# Reshaping a minibinder against a family 104 glycoside hydrolase

The surface covered on this target, a glycoside hydrolase family 104 protein from Pseudomonadota, was a patch of loops bordered by helices, with aromatic rings, polar side chains and exposed backbone. The 64-residue minibinder met it with two helices and a C-terminal loop.

Target sequence: MARLTGISRNMSAFLDMIAISELGVALIRESDDGYNVLVGSTAAKPLLFRSYATHPDVYNRALNSDAAGAYQFMARYWPYYRDRLGLADFGPVSQDRWAIEMIRECGAVAAIEAGRITQAIGLCKSRWASLPGAGYGQHEHTAGYLVAAYQGAGGVMA

Starting binder: DEEREEMRKEFKRLYRLARGLKEKLERNGKLSPDEAAARRAALAKLRKIKRDYFPFVMGLRIDV

The predicted pose of the binder on its target:
């Protein structure tokens, strides 16, 4: 699951929760912990990229998406976050750093550190469509399921 | 951000419409010409709304 060291237990668990929300536990198990997953993957039929040198930029026309990795990042934003964060590659640690920057942009860091995870989910739903309340008409997880995933990953609740 | 919220609601409406037509296509093997045109129009608008209002949302897919 999350591989960046030196972050809090709660932040690490929140990253794991997002990956579970976007990919599901089964697909995470059928891949390199989700980090090498292309959009359109299922556990039965994983679509996996081989190189962490860059975002793979593999467009799936049927889904109108080039999302990749544990947190389903889009190719369009790779140059921006690469340069802003000084990312050497698109490896697992780099993906964790990118996801944390997005969480910070959502204003959710304080809530996560305090264990207010329902609040943190609500703040992040603007950036991840699988989160409850995102409201695009596609599948969303329940808050209870995601809080359980966060706790199962070692996160502490307030 | 009232405009973005209005577009999110419109995206949701169009997504559900397109999903219903896809399900009908899968169930019946075909759509009427009007239904096929409605689905194509919905898909085109979904792509435009996503591009113009929600380009930064991870996990947003047009799989309908």
């Amino acid at each position: 699951m999350a591989r960046l060291t030196g972050i809090s237990r709660n932040m690490s668990a929140f990253l794991d929760m997002i990956a579970i929300s976007e990919l599901g536990v089964a697909l995470i198990r059928e891949s390199d912990d989700g980090y090498n997953v292309l959009v359109g993957s299922t556990a039965a039929k994983p679509l996996l990229f081989r190189s962490y040198a860059t975002h793979p930029d593999v467009y799936n026309r049927a889904l109108n998406s080039d999302a990749a990795g544990a947190y389903q990042f889009m190719a369009r934003y790779w140059p921006y976050y690469r340069d802003r964060l000084g990312l050497a590659d698109f490896g697992p640690v780099s993906q964790d750093r990118w996801a944390i920057e997005m969480i910070r942009e959502c204003g959710a860091v304080a809530a996560i550190e305090a264990g207010r995870i329902t609040q943190a989910i609500g703040l992040c739903k603007s950036r991840w469509a699988s989160l409850p309340g995102a409201g695009y008409g596609q599948h969303e997880h329940t808050a209870g399921y995601l809080v359980a995933a966060y706790q199962g990953a070692g996160g502490v609740m307030a | 951000d009232e405009e973005r919220e209005e577009m999110r609601k419109e995206f949701k409406r169009l997504y559900r419409l397109a999903r219903g037509l896809k399900e009908k296509l899968e169930r019946n093997g075909k759509l009427s010409p009007d239904e096929a045109a409605a689905r194509r129009a919905a898909l085109a608008k979904l792509r435009k709304i996503k591009r113009d209002y929600f380009p930064f949302v991870m996990g947003l897919r047009i799989d309908v």

Every structure and binding outcome described here came from computation, not from experiment. Each candidate was made from the best design so far, the incumbent, and compared with it.

## 1. Lys50→Tyr

Predicted affinity fell with Lys50→Tyr in the binder's second helix. Lysine had hydrogen-bonded to the backbone and side chain of target Asn64, whereas tyrosine only grazed that residue and target Met74. New packing elsewhere, against target Arg76 and Phe73, apparently did not make up for the lost polar anchor.

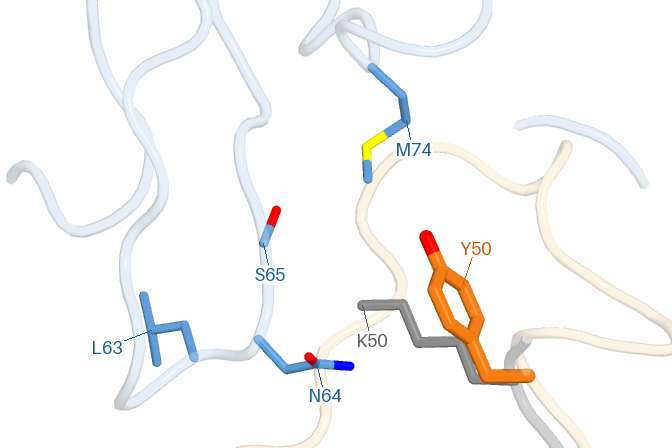
Lys50→Tyr, with the old side chain in gray, the new one in orange, and target Leu63, Asn64, Ser65 and Met74 in blue. Each close-up shows one of several predicted models, with close polar atoms joined by dashes; the discussion ignores those that don't recur across predictions.

## 2. Phe56→Asp

Phe56→Asp, in the binder's loop, left predicted affinity about level. The ring had rested against target Tyr77 and Arg127; aspartate kept the tyrosine contact and formed a salt bridge with the arginine. Charge pairing may have substituted for aromatic packing. The change was not kept.

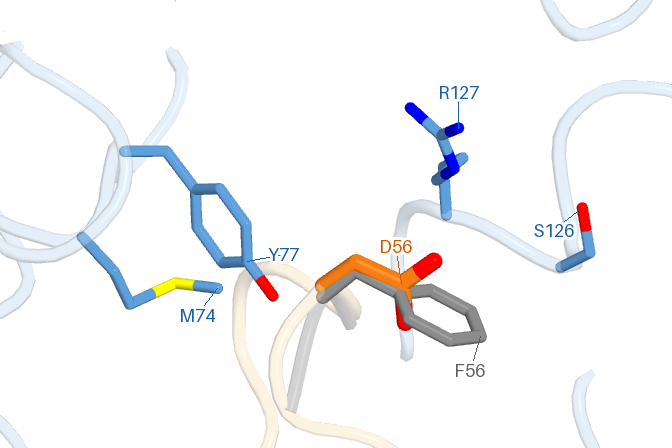
Phe56→Asp beside target Tyr77 and Arg127.

## 3. Phe56→Asn and Leu60→Glu

With the loop changes Phe56→Asn and Leu60→Glu together, predicted affinity decreased sharply. No reliable binding arrangement emerged, so new contacts could not be read. Binder Leu60 had lain against target Ala129 and Tyr136, where burying a carboxylate could be costly, but neither change was tested alone.

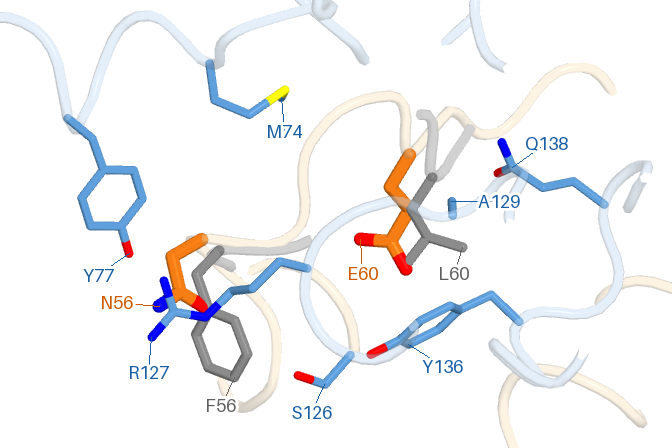
Phe56→Asn and Leu60→Glu with target Tyr77, Arg127, Ala129 and Tyr136.

## 4. Ile62→Thr

Ile62→Thr, near the binder's C-terminus, caused a large fall in predicted affinity. Isoleucine had packed against target Asn64 while its backbone paired with that of target Leu63. The candidate could not be placed with confidence. Threonine is also branched but smaller and polar, suggesting that hydrophobic bulk mattered here.

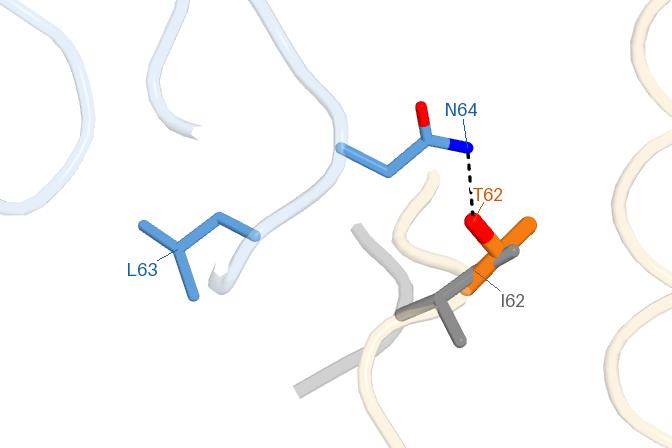
Ile62→Thr next to target Leu63 and Asn64.

## 5. Ile62→Pro

At the same position, Ile62→Pro decreased predicted affinity steeply, and the bound geometry was uncertain. Proline lacks an amide hydrogen and restricts the chain, so it may have disrupted backbone pairing with target Leu63 as well as removing the isoleucine's packing.

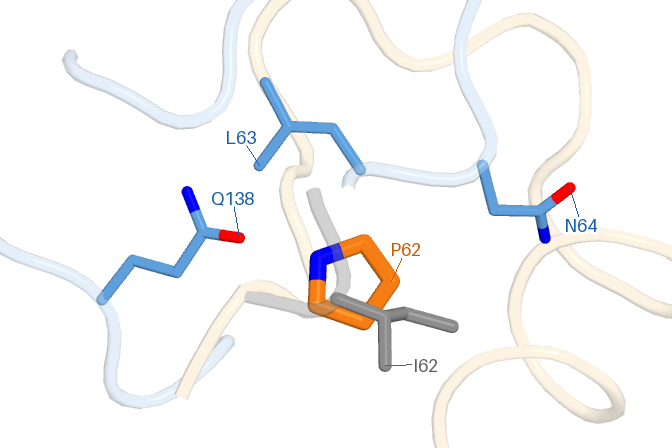
Ile62→Pro with target Leu63, Asn64 and Gln138.

## 6. Phe56→Val and Ile62→Thr

This candidate combined Phe56→Val and Ile62→Thr in the loop, and predicted affinity fell far below the incumbent's. It gave no dependable model of the complex. Ile62→Thr alone had done the same, so it could account for the loss, leaving the valine's effect unknown.

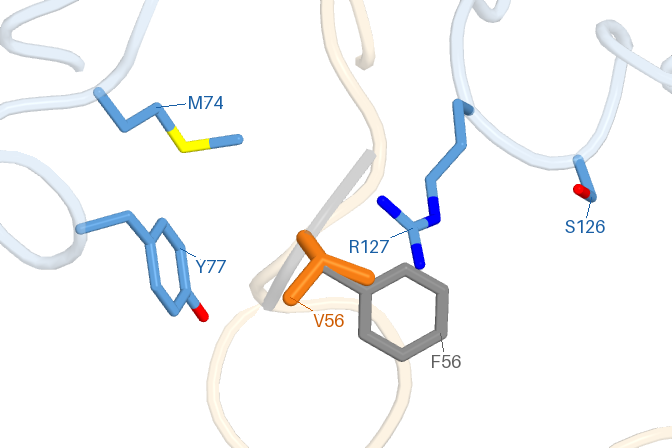
Phe56→Val near target Tyr77 and Arg127.

## 7. Arg47→Asp

Reversing a charge in the second helix, Arg47→Asp, decreased predicted affinity. Arginine's packing against target Asn64 gave way to a hydrogen bond with the same residue. The long side chain may have been worth more than that bond, since a carboxylate gives up favorable interactions with water to form one.

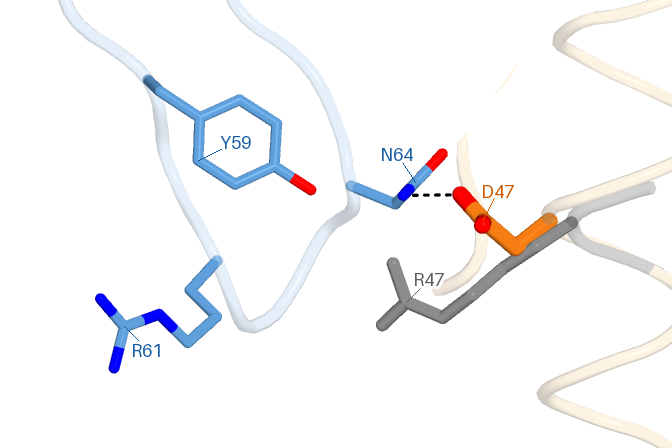
Arg47→Asp with the target's Tyr59, Arg61 and Asn64.

## 8. Met58→Pro

Predicted affinity fell heavily after the mid-loop change Met58→Pro, and the binder's placement became unclear. Methionine had nestled among target Gln72, Met74, Met102, Arg127 and Trp128, with its backbone hydrogen-bonded to the backbones of target Arg127 and Ala129. Proline offers neither that reach nor an amide donor, and this candidate alone could not distinguish those losses.

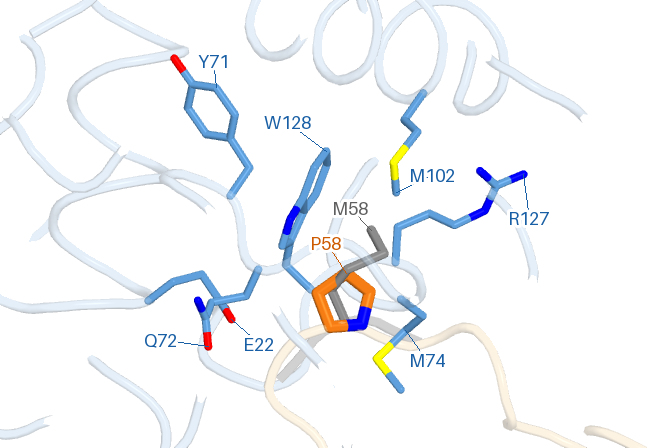
Met58→Pro among target Gln72, Met74, Met102, Arg127 and Trp128.

## 9. Tyr15→Phe and Leu60→Tyr

Pairing Tyr15→Phe in the first helix with Leu60→Tyr in the loop brought a large decrease in predicted affinity. Binder Tyr15 had leaned on target Gly137 and Gln138. Losing its hydroxyl might have hurt, as might crowding a ring against target Ala129 and Tyr136, but without a trustworthy structure or separate tests the cause stayed open.

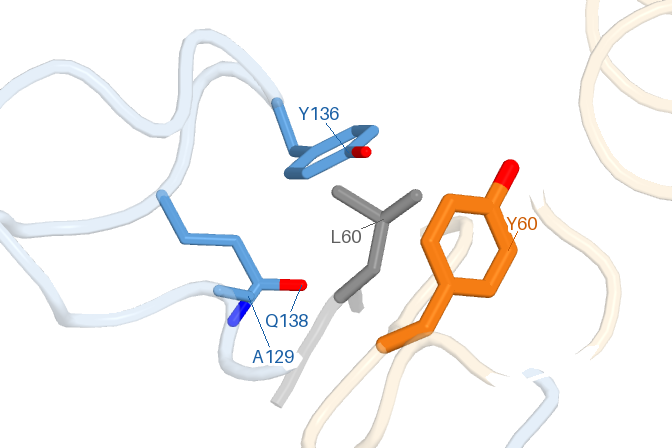
Leu60→Tyr beside target Ala129, Tyr136 and Gln138.

## 10. Leu60→Val

When Leu60→Val shortened this loop side chain, predicted affinity fell. Valine still reached target Tyr136 but no longer target Ala129. Binder Lys50 also lost a hydrogen bond to target Asn64, and binder Arg61 its packing against target Val39. Leucine's length probably helped seat the loop. The starting design remained the incumbent.

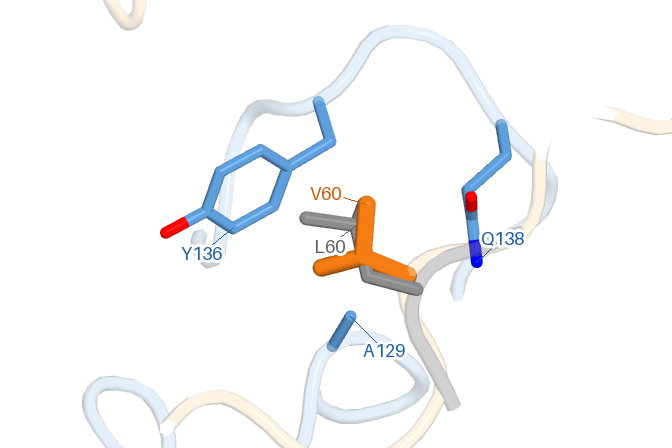
Leu60→Val with target Ala129, Tyr136 and Gln138.

## 11. Arg61→Lys

Predicted affinity rose with Arg61→Lys in the binder's loop. Like arginine, lysine carried a positive charge, lay against target Val39 and hydrogen-bonded through its backbone to target Gln138, so the contacts did not explain the gain. This candidate became the incumbent.

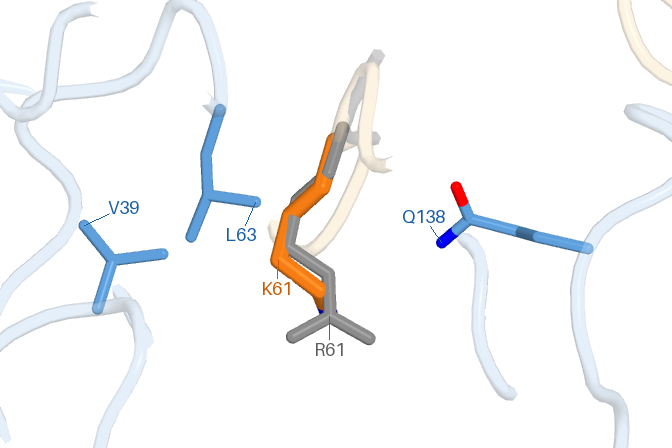
Arg61→Lys near target Val39, Leu63 and Gln138.

## 12. Lys12→Glu

Lys12→Glu in the first helix made little difference to predicted affinity. Glutamate preserved lysine's packing against target Tyr136 and extended it to target Gly135, while several loop contacts shifted. Tolerance of opposite charges suggested that the side chain's hydrocarbon stem supplied the contact. Lysine was retained.

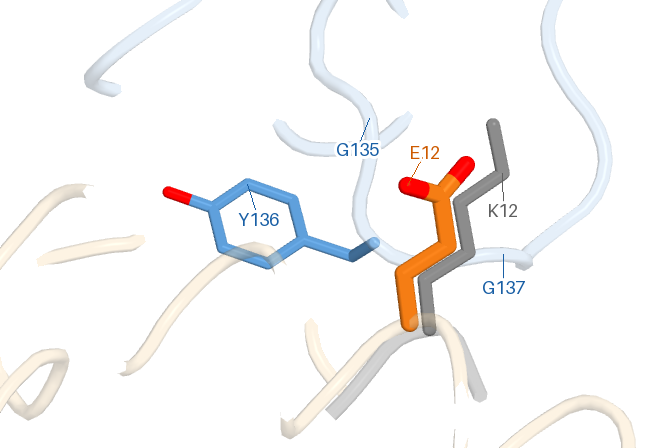
Lys12→Glu alongside target Gly135, Tyr136 and Gly137.

## 13. Pro55→Val and Met58→Ala

Together, the loop changes Pro55→Val and Met58→Ala increased predicted affinity. Proline's backbone hydrogen bond to target Tyr77 was replaced by valine's packing against target Arg76 and Tyr77. Alanine gave up most of methionine's packing, but still touched target Trp128 and kept the backbone bonds to target Arg127 and Ala129. Binder Phe56 also gained a backbone hydrogen bond to target Arg127, and binder Lys61 reached target Leu63.

Neither change could be credited alone. Still, methionine's bulk was dispensable in this setting, which suggested that proline at position 58 had mainly disturbed the backbone. Both changes were carried forward.

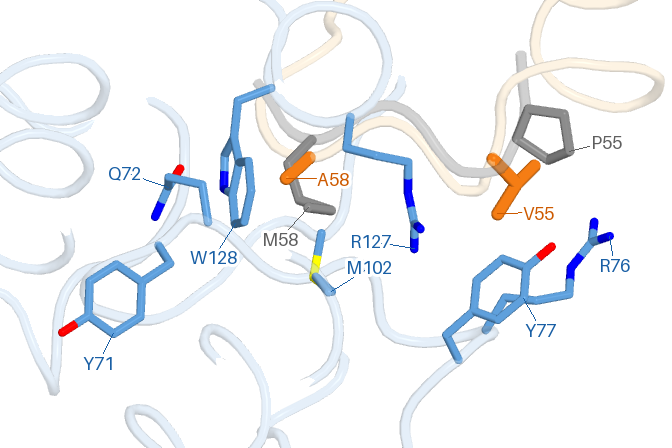
Pro55→Val and Met58→Ala with target Arg76, Tyr77, Arg127 and Trp128.

## 14. Asp63→Asn

Asp63→Asn, at the binder's penultimate residue, produced a rise in predicted affinity. Either side chain merely brushed target Leu63, so the contacts offered no explanation, although removing a negative charge may have helped. The asparagine joined the incumbent.

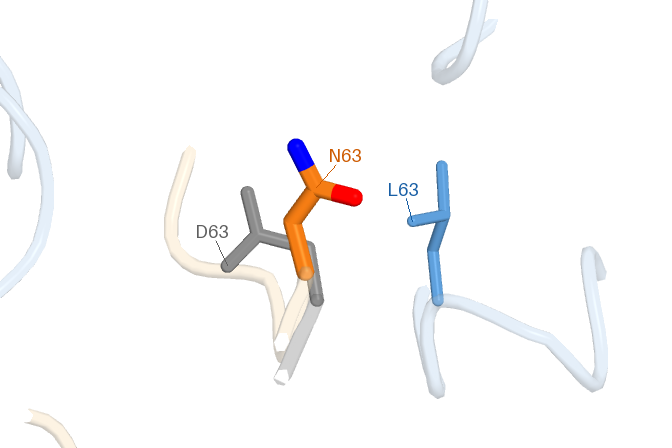
Binder Asp63→Asn beside target Leu63.

## 15. Phe56→Pro and Asn63→Gly

After Phe56→Pro and Asn63→Gly in the loop, predicted affinity decreased greatly. Contacts changed too little to explain it: proline retained the packing against target Tyr77 and the backbone bond to target Arg127, while glycine skimmed target Ala62 and Leu63. Strain from proline or added flexibility from glycine might have been responsible. Both changes were dropped.

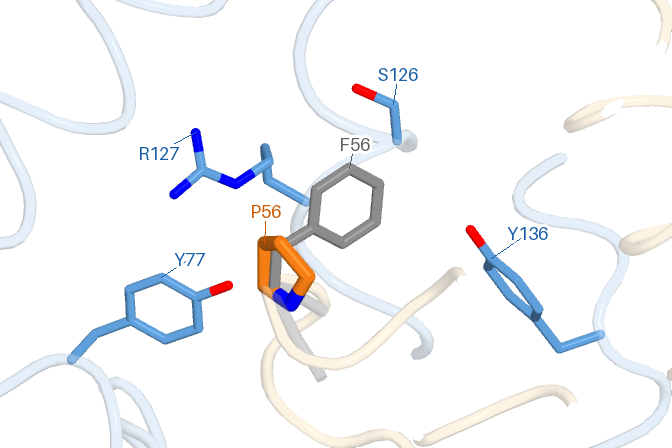
Phe56→Pro with target Tyr77, Ser126, Arg127 and Tyr136.

## 16. Val55→Thr

Predicted affinity held roughly steady with Val55→Thr in the loop. The similarly shaped threonine stayed against target Arg76 and exchanged packing on target Tyr77 for a hydrogen bond, apparently an even trade. The incumbent kept its valine.

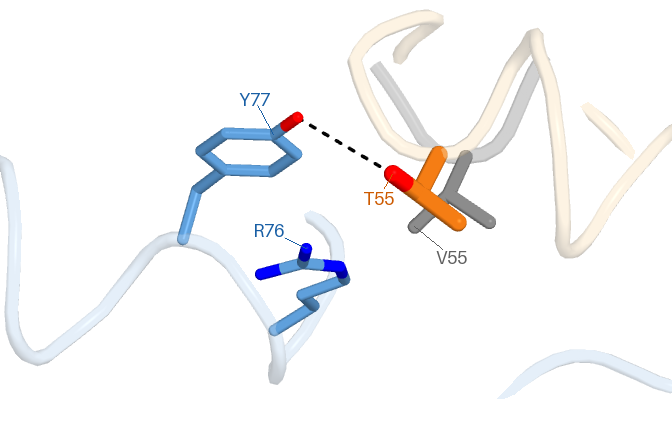
Val55→Thr next to target Arg76 and Tyr77.

## 17. Phe11→Tyr

Adding a hydroxyl in the first helix, Phe11→Tyr, increased predicted affinity. Both rings rested on target Tyr136, no new hydrogen bond appeared, and binder Phe56 lost its backbone bond to target Arg127. The contacts therefore left the gain unexplained. The change was kept.

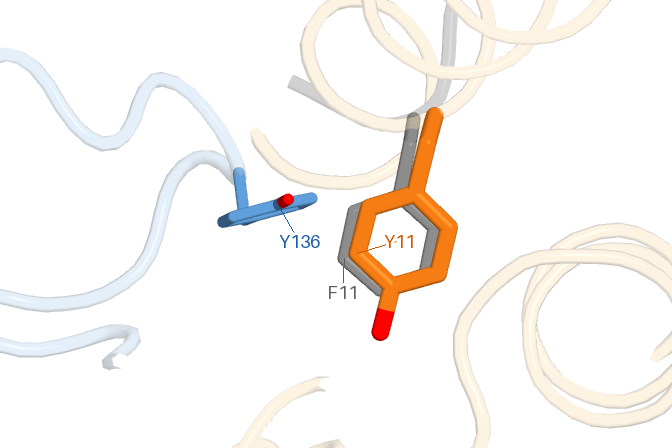
Phe11→Tyr beside target Tyr136.

## The resulting design

Candidate 17 was the best overall. It carried Phe11→Tyr, Pro55→Val, Met58→Ala, Arg61→Lys and Asp63→Asn, and its predicted affinity stood far above the starting design's, with a confidently modelled interface.

Final binder: DEEREEMRKEYKRLYRLARGLKEKLERNGKLSPDEAAARRAALAKLRKIKRDYFVFVAGLKINV

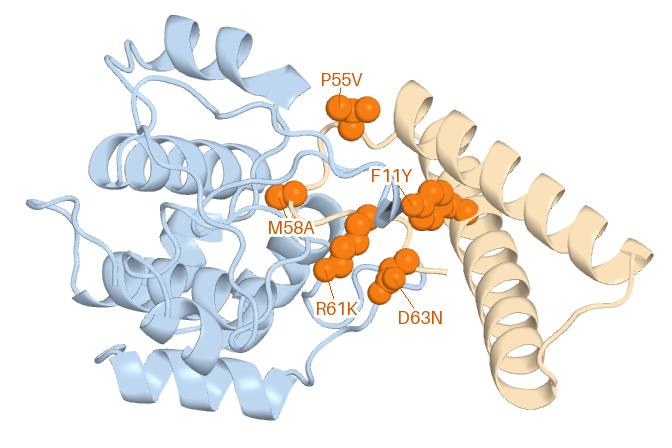
The final complex, with the target in pale blue, the binder in pale orange and side chains that differ from the start as orange spheres.

## What this target wants from a binder

The predictions favored a loop that paired its backbone with the target's, through binder position 58 at target Arg127 and Ala129, and position 62 at target Leu63. Alanine sufficed at 58 when accompanied by valine at 55, where threonine served about equally well. Binder Leu60 and Ile62 appeared to need their full aliphatic side chains, while lysine was preferred at 61 and asparagine at 63.

On the helices, the predictions favored binder Tyr11 against target Tyr136, and the long, basic Arg47 and Lys50 against target Asn64. Binder positions 12 and 56 tolerated acidic residues without benefit.

The changes predicted to weaken binding on their own were proline at binder position 58 or 62, threonine at 62, valine at 60, aspartate at 47 and tyrosine at 50. Glutamate or tyrosine at 60 and proline at 56 also looked risky, although each was tried only alongside another change.